User: A phenylalanine lies at the heart of the binding site on this target, a bacterial response regulator. How does a 75-residue minibinder meet it?
Target: MDSPIALIVEDERDLADIFAMALRSAGFEVETVQSGNAALARLDEIAPDLVVLDLHLPGVGGATILRHIREDARLAATRVIVATADDRTAELLQDQADLVLIKPVSLNQLRDLSTRLGSTTSPNRDEGAGDNAPRAEA
Starting binder: SKPEYIDFDDPEDVEALFKEIRGRLPLKDVPPEVVHEVLEKVKEFFPPKASKEEFLRNAESVLSLLAFVPEWRSQ

Co-folded model of the target and the binder:
């Protein structure tokens, strides 16, 4: 019996590694591409059983790739899992993909969000030093 | 009171968190060591003291992939 093939379309290496590890543990042979153009080229060469598709890609966007898969009779059996960064997009795509995931948040995104919201939580100062006697001086 | 943060350097916090995650998802077909490895990889995206809610959301997103795959393979 041939192992199922998964194609992961994700430009962030750490996230692609998480998806690949999960799918390999489920018995998939896994390939990863880091752009929409590479995804389209690879889909012309293979018919994966599963595509994990990041919508936020440089160049060709995920919606274009999803349409390409749906329009290609060779890929009629290909299942598509869409990964997205926000809940609103996930809700809009529920009928177009077999499953929609909310992506893990990267450290860069966490840092950017903290900057935008200001200093409502700044735990890196007092707790990290191990100091237990704040002087209550500005 | 219950912190909204997880201390990944505290094994009791980590164990309670991983147990909570296993209870939220239909992971009975997934070996516990695979769940553990996925969760360990996800926490690499987070600082040592991290938001519990954000970790749970992200961990559940990745682990839903594993819950989906057994159903796919049953065809």
């Amino acid at each position: 019996m041939d192992s199922p093939i998964a194609l992961i379309v994700e430009d962030e290496r750490d996230l692609a590694d998480i998806f690949a590890m999960a799918l390999r543990s489920a018995g998939f042979e896994v390939e990863t591409v880091q752009s929409g153009n590479a995804a389209l080229a690879r889909l012309d060469e293979i018919a994966p059983d599963l595509v994990v598709l990041d919508l936020h890609l440089p160049g060709v966007g995920g919606a274009t790739i999803l349409r390409h898969i749906r329009e290609d009779a060779r890929l009629a059996a290909t299942r598509v899992i869409v990964a997205t960064a926000d809940d609103r997009t996930a809700e809009l795509l529920q009928d177009q993909a077999d499953l929609v995931l909310i992506k893990p948040v990267s450290l860069n995104q966490l840092r950017d969000l903290s900057t935008r919201l200001g200093s409502t939580t700044s735990p890196n100062r007092d707790e990290g030093a191990g100091d237990n006697a704040p002087r209550a001086e500005a | 009171s219950k912190p909204e943060y997880i201390d990944f350097d505290d094994p009791e916090d980590v164990e309670a968190l991983f147990k909570e995650i296993r209870g939220r998802l239909p992971l009975k077909d997934v070996p516990p060591e695979v769940v553990h490895e996925v969760l360990e990889k996800v926490k690499e995206f987070f600082p040592p003291k991290a938001s519990k809610e954000e970790f749970l959301r992200n961990a559940e997103s990745v682990l839903s992939l594993l819950a989906f795959v057994p159903e796919w393979r049953s065809q």

Model: All structures and effects on binding here are a model's informed guesses, not measurements. That residue, target Phe19, belongs to a largely hydrophobic surface. The binder's second helix runs along target Asp14, Ile18, Met21 and Ser25. Its third helix covers target Phe19 and reaches from Pro104 to Phe28. Each candidate is compared with the parent sequence, the best design so far, and all substitutions are in the binder.

User: What happens with Phe45 to Arg and Pro48 to Gly?

Model: Predicted affinity decreases. Phe45, on the second helix, rests against target Asp14 and Ile18, while loop residue Pro48 has no steady partner. The candidate finds no reliable pose, and either change could be responsible.

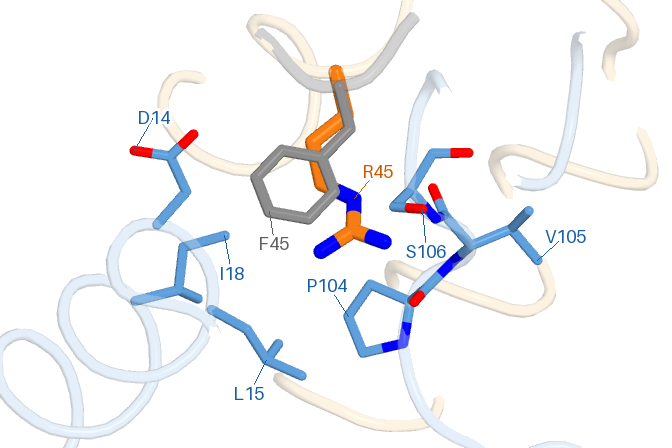
Phe45 to Arg, overlaid on the parent's pose near target Asp14 and Ile18, with the old side chain gray, the new one orange and target residues blue. Only one of the repeated predictions is pictured each time, with dashes for its possible hydrogen bonds; some don't hold up in repeat predictions, and the text doesn't count them.

User: And Phe45 to Arg with Lys49 to Pro?

Model: This pair is predicted to be harmful. Lys49 sits in a strand and makes no lasting target contact. The model cannot place the candidate with confidence, so the arginine's own effect stays unclear.

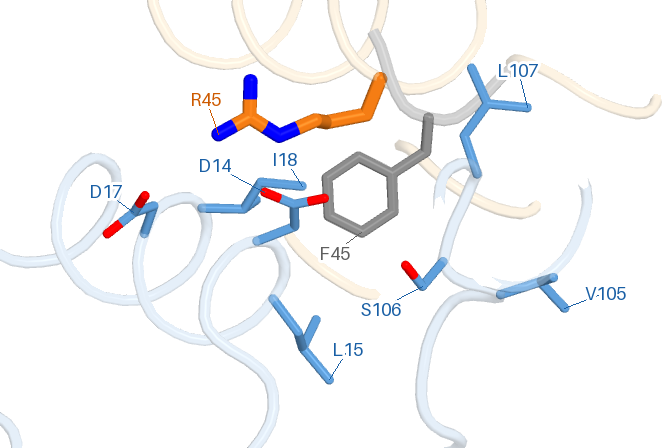
Phe45 to Arg near target Asp14, Asp17 and Leu107.

User: What about Phe46 to Trp, Ser61 to Ala, Val62 to Glu and Leu66 to Arg?

Model: Together they lower predicted affinity. In the parent, Phe46 touches target Leu110, Ser61 hydrogen-bonds to the target's Ile102 backbone, Val62 meets target Ile18 and Phe19, and Leu66 covers target Ala22. No dependable pose remains, perhaps because two charges land on a greasy surface.

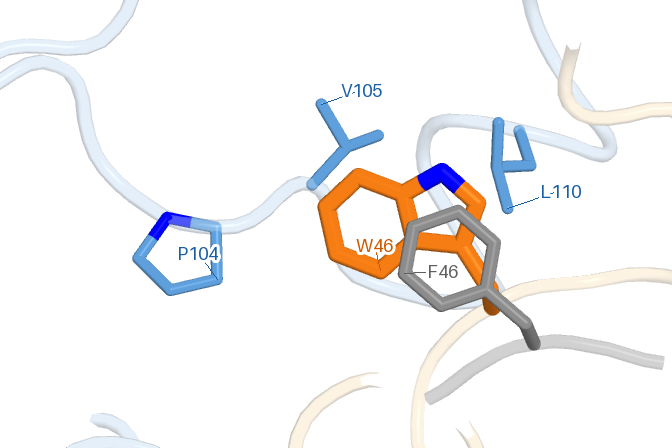
Phe46 to Trp, overlaid on the parent's pose near target Pro104 and Leu110.

User: How do Leu66 to Met and Arg73 to Tyr fare?

Model: They are predicted to be harmful. Both alter the third helix, where Leu66 lies on target Ala22 and Arg73 hydrogen-bonds to the target's Ala26 backbone. Tyrosine may not reproduce that bond, but the new pose is too uncertain to tell.

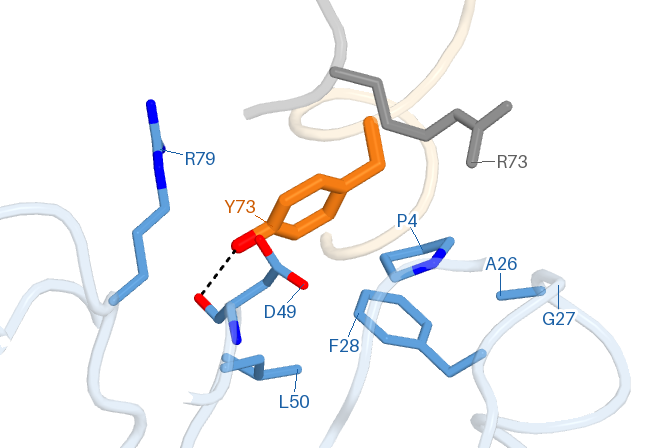
Arg73 to Tyr near target Pro4, Ala26 and Phe28.

User: What does Lys41 to Glu do alone?

Model: It decreases predicted affinity. Lys41 leans from the second helix onto target Ile18 and Met21. Glutamate is shorter and oppositely charged, and in this parent it leaves the binder without a convincing placement.

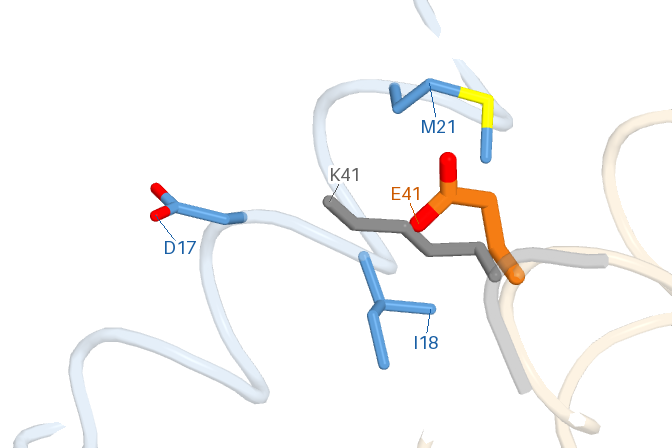
Lys41 to Glu near target Asp17, Ile18 and Met21.

User: Suppose Phe46 to Leu comes with Glu54 to Asp?

Model: Predicted affinity falls. Phe46, in a loop, contacts target Leu110, and Glu54, on the third helix, grazes target Leu110 and Leu113. Smaller side chains might cover that patch less well, though no trustworthy pose confirms it.

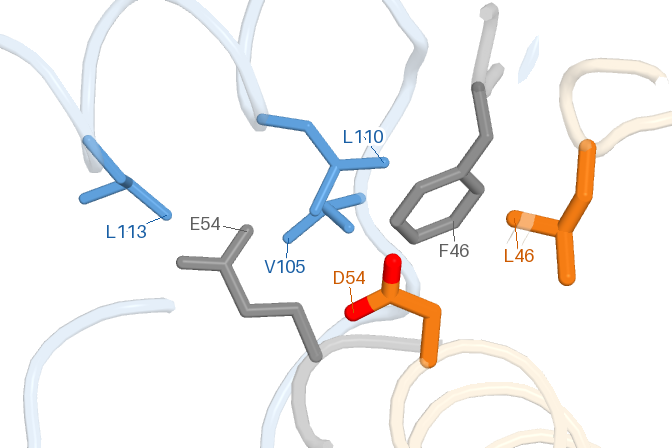
Phe46 to Leu and Glu54 to Asp near target Val105, Leu110 and Leu113.

User: And Lys41 to Glu with Arg57 to Gln?

Model: The combination is predicted to be harmful. Arg57, on the third helix, only brushes target Val105. As with Glu41 alone, the binder's position becomes uncertain.

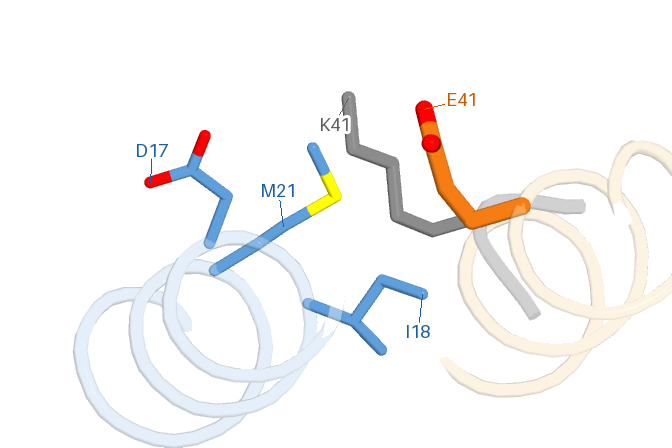
Lys41 to Glu beside target Asp17, Ile18 and Met21.

User: What about Glu37 to Asp, Phe45 to Leu, Leu65 to Glu and Val69 to Asn?

Model: Predicted affinity drops. Glu37 normally meets target Met21, Leu65 sits on target Phe19 and Ile81, and Val69 touches target Ala26 and Phe28. No reliable complex emerges. Polar groups at 65 and 69 plausibly suit these hydrophobic partners poorly, although neither is tried alone.

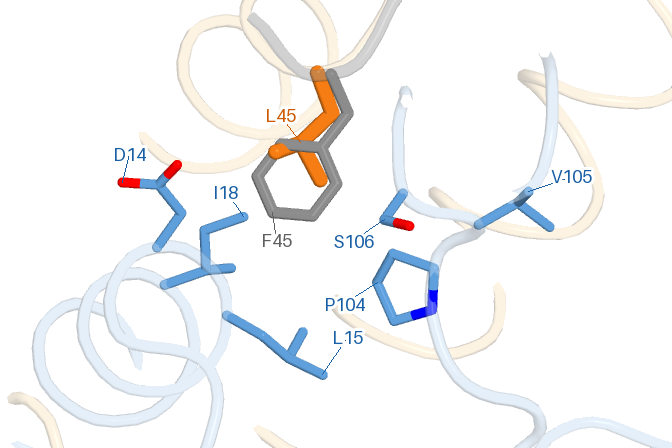
Phe45 to Leu, overlaid on the parent's pose near target Asp14 and Ile18.

User: What does Lys49 to Pro do by itself?

Model: It is predicted to be harmful. Lys49 has no steady target partner, so contacts don't explain the unsettled pose. Proline may disturb the binder's strand, which could also account for the earlier result with Arg45.

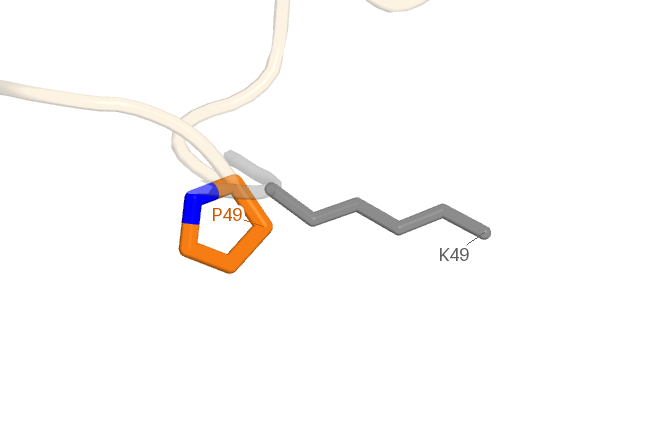
Lys49 to Pro, with no target residue close enough to be drawn.

User: How about Val34 to His, Phe46 to Val, Val69 to Met and Trp72 to Phe?

Model: The set decreases predicted affinity. It alters Val34's contact with target Ser25 and shrinks Trp72, which spans target Pro4, Phe28, Asp49 and Arg79. With positions 46 and 69 also changed and no firm pose, the cause cannot be singled out.

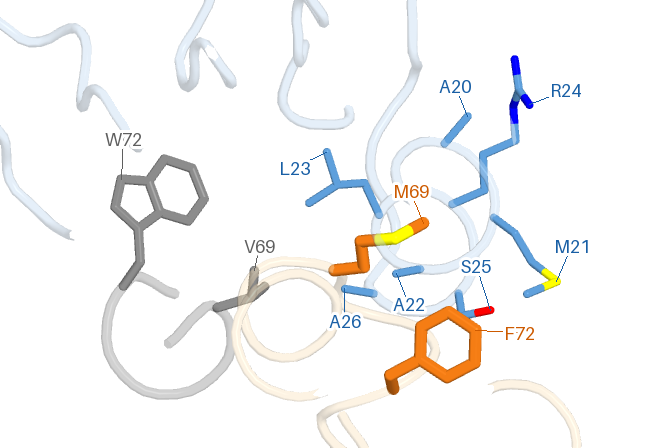
Trp72 to Phe and Val69 to Met, overlaid on the parent's pose, with target Ala22, Leu23 and Ala26.

User: And Ser64 to Val?

Model: Predicted affinity goes down. Ser64, on the third helix, just skims target Leu99, and that faint contact doesn't explain why the valine version has no dependable placement.

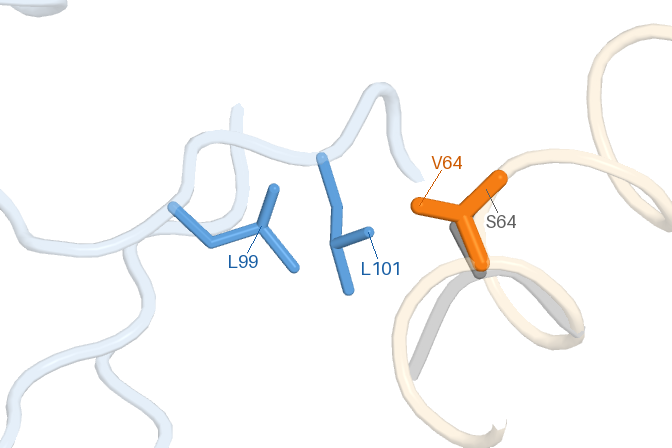
Ser64 to Val, overlaid on the parent's pose near target Leu99 and Leu101.

User: What comes of Val34 to Gly and Phe68 to His?

Model: They are predicted to be harmful, and the pose is uncertain. Glycine removes the side chain facing target Ser25 and may loosen the second helix. Histidine is more polar than Phe68, which lies against target Ile81 and Leu99.

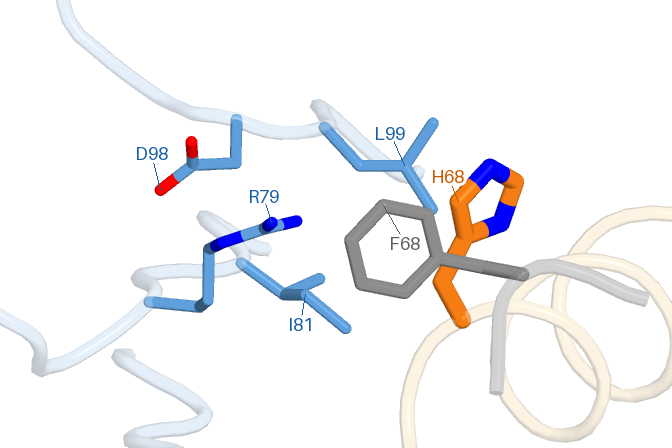
Phe68 to His, overlaid on the parent's pose near target Ile81, Asp98 and Leu99.

User: What about Phe45 to Arg with Pro70 to Phe?

Model: Predicted affinity increases, and this becomes the parent sequence. Arg45 keeps the contact with target Asp14, an acidic partner suited to its charge, and reaches target Leu107. Pro70 had no steady contact, whereas Phe70 lies on target Ser25 and Ala26. Binder Val69 also picks up target Leu23. Removing proline may steady the third helix, but since arginine's earlier pairings were predicted to be harmful, the credit belongs to this pair.

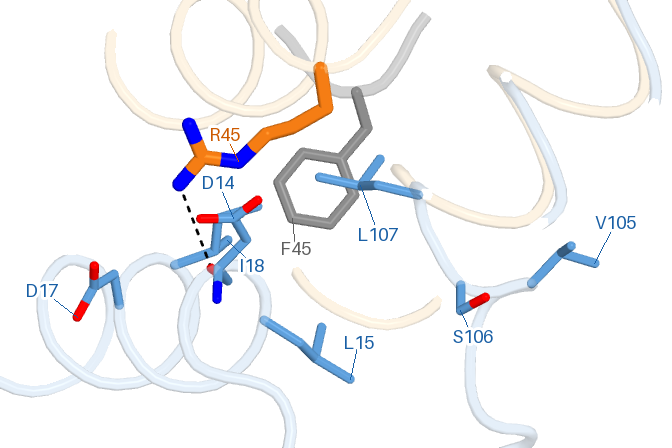
Phe45 to Arg beside target Asp14, Asp17 and Leu107.

User: How do Val38 to Trp, Val42 to Leu, Leu65 to Lys and Trp72 to Gln fare?

Model: Predicted affinity decreases sharply, and no credible pose remains. Val38 fits against target Met21 and Ala22, and Val42 grazes target Ile18, so larger residues may crowd them. Lys65 would bring charge to target Phe19, Leu23 and Ile81, while Gln72 gives up the broad ring over target Phe28 and Leu50.

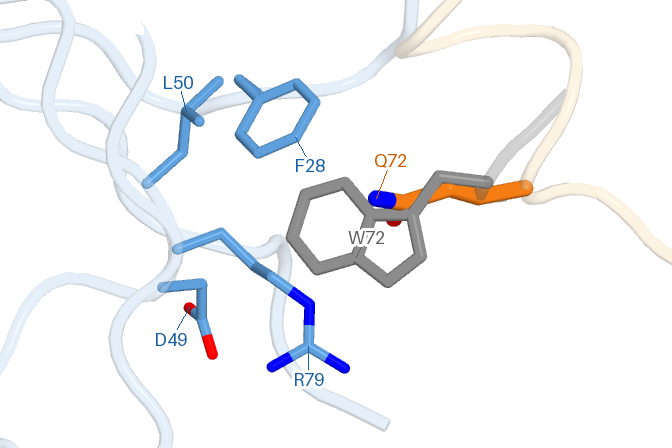
Trp72 to Gln, overlaid on the parent's pose near target Phe28, Asp49, Leu50 and Arg79.

User: And Glu53 to His, Ser61 to His, Ser64 to Ala and Phe70 to Trp?

Model: These are predicted to be harmful. The binder shifts. His61 touches target Pro104 and Val105 but lacks serine's hydrogen bond to target Ile102. Ala64 settles against target Leu101 and Val105, Trp70 loses phenylalanine's contacts, and position 53 still has none. Binder Pro26 and Arg73 gain contacts while Phe46 and Asn58 lose theirs. Histidine may be too bulky at 61.

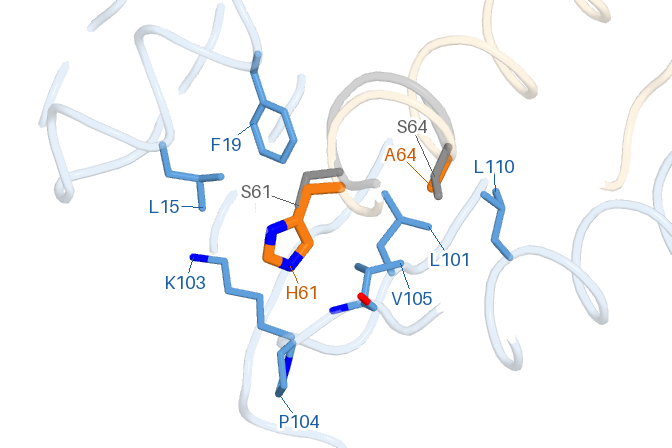
Ser61 to His and Ser64 to Ala near target Leu101, Pro104 and Val105, with the parent overlaid on the new pose.

User: What does Glu54 to Leu do?

Model: It is predicted to be helpful and is carried forward. Glu54 touches target Leu110, and leucine reaches both Leu110 and Leu113, probably a better match than an acid for this nonpolar patch. Binder Arg57 gains target Val105 and a hydrogen bond to the Lys103 backbone, and Phe68 gains target Asp98. Binder Val69 and Phe70 let go of target Leu23 and Ser25, respectively.

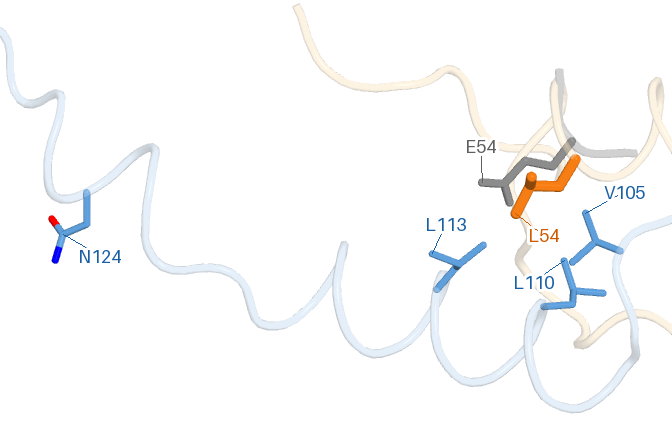
Glu54 to Leu near target Val105, Leu110 and Leu113.

User: What about Lys41 to Glu, Asn58 to Ile, Ser61 to Thr and Leu65 to Met?

Model: Predicted affinity rises, and all four are kept. Ile58 trades asparagine's hydrogen bond to the target's Val105 backbone for contacts with Leu107 and Leu110, still touching Pro104. Thr61 preserves the bond to target Ile102 and meets Phe19, Leu101 and Lys103. Met65 holds target Phe19 and Leu23 but leaves Ile81. Glu41 adds target Ile18 to Met21, though its earlier showing alone suggests it depends on context or is merely tolerated.

Binder Val42 and Val62 gain target Ile18 and Phe19, respectively. Binder Phe46 loses target Leu110, Leu54 loses Leu113, and Arg45 loses a hydrogen bond to the Asp14 backbone. Fuller hydrophobic packing may explain the gain, but no substitution is isolated here.

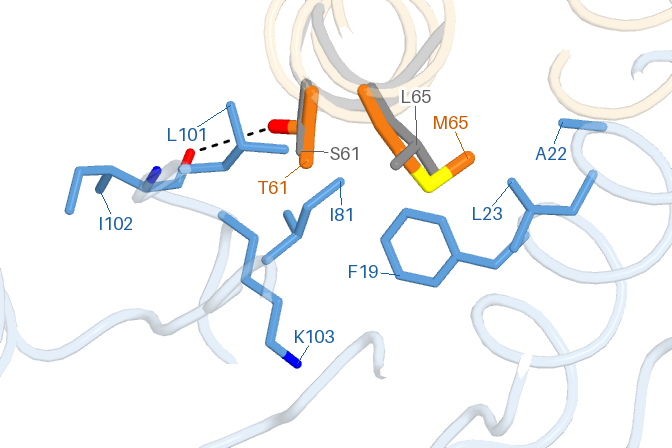
Leu65 to Met and Ser61 to Thr near target Phe19, Leu23, Leu101 and Ile102.

User: Which design is best overall?

Model: That candidate, which has a confidently modelled interface and far higher predicted affinity than the start: SKPEYIDFDDPEDVEALFKEIRGRLPLKDVPPEVVHEVLEEVKERFPPKASKELFLRIAETVLSMLAFVFEWRSQ

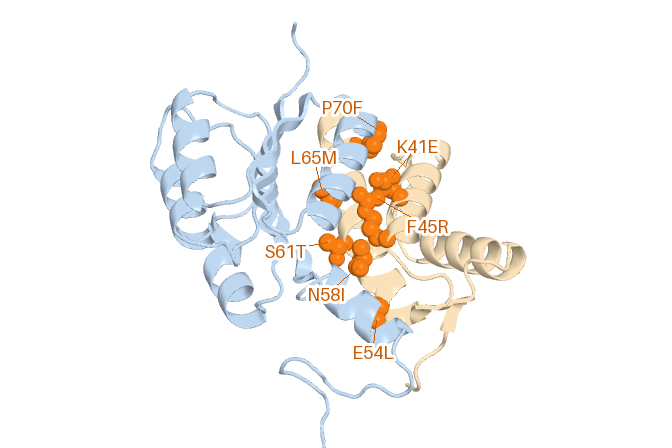
The whole final complex, with the target pale blue, the binder pale orange and side chains that differ from the start as orange spheres.

User: So what does this target want from a binder?

Model: The predictions favor a hydrophobic core: binder Val62, Met65 and Leu66 over target Ile18, Phe19, Ala22 and Leu23, flanked by compact Val38 and Val42. Position 61 appears to need a small hydroxyl side chain that bonds to the target's Ile102 backbone.

At one end, they favor aliphatic Leu54 and Ile58, with Phe46, against target Pro104, Leu107 and Leu110. Nearby, binder Arg45 forms modelled salt bridges with target Asp14 and Asp17. At the other end, they favor aromatic rings: Phe68 on target Ile81 and Leu99, Phe70 on Ala26, and Trp72 on Phe28 and Leu50.

They disfavor proline at binder position 49 and valine at 64. Less certainly, since these changes come in groups, they argue against charges at 62, 65 or 66, bulk at 38 or 61, and smaller side chains at 46, 68 or 72.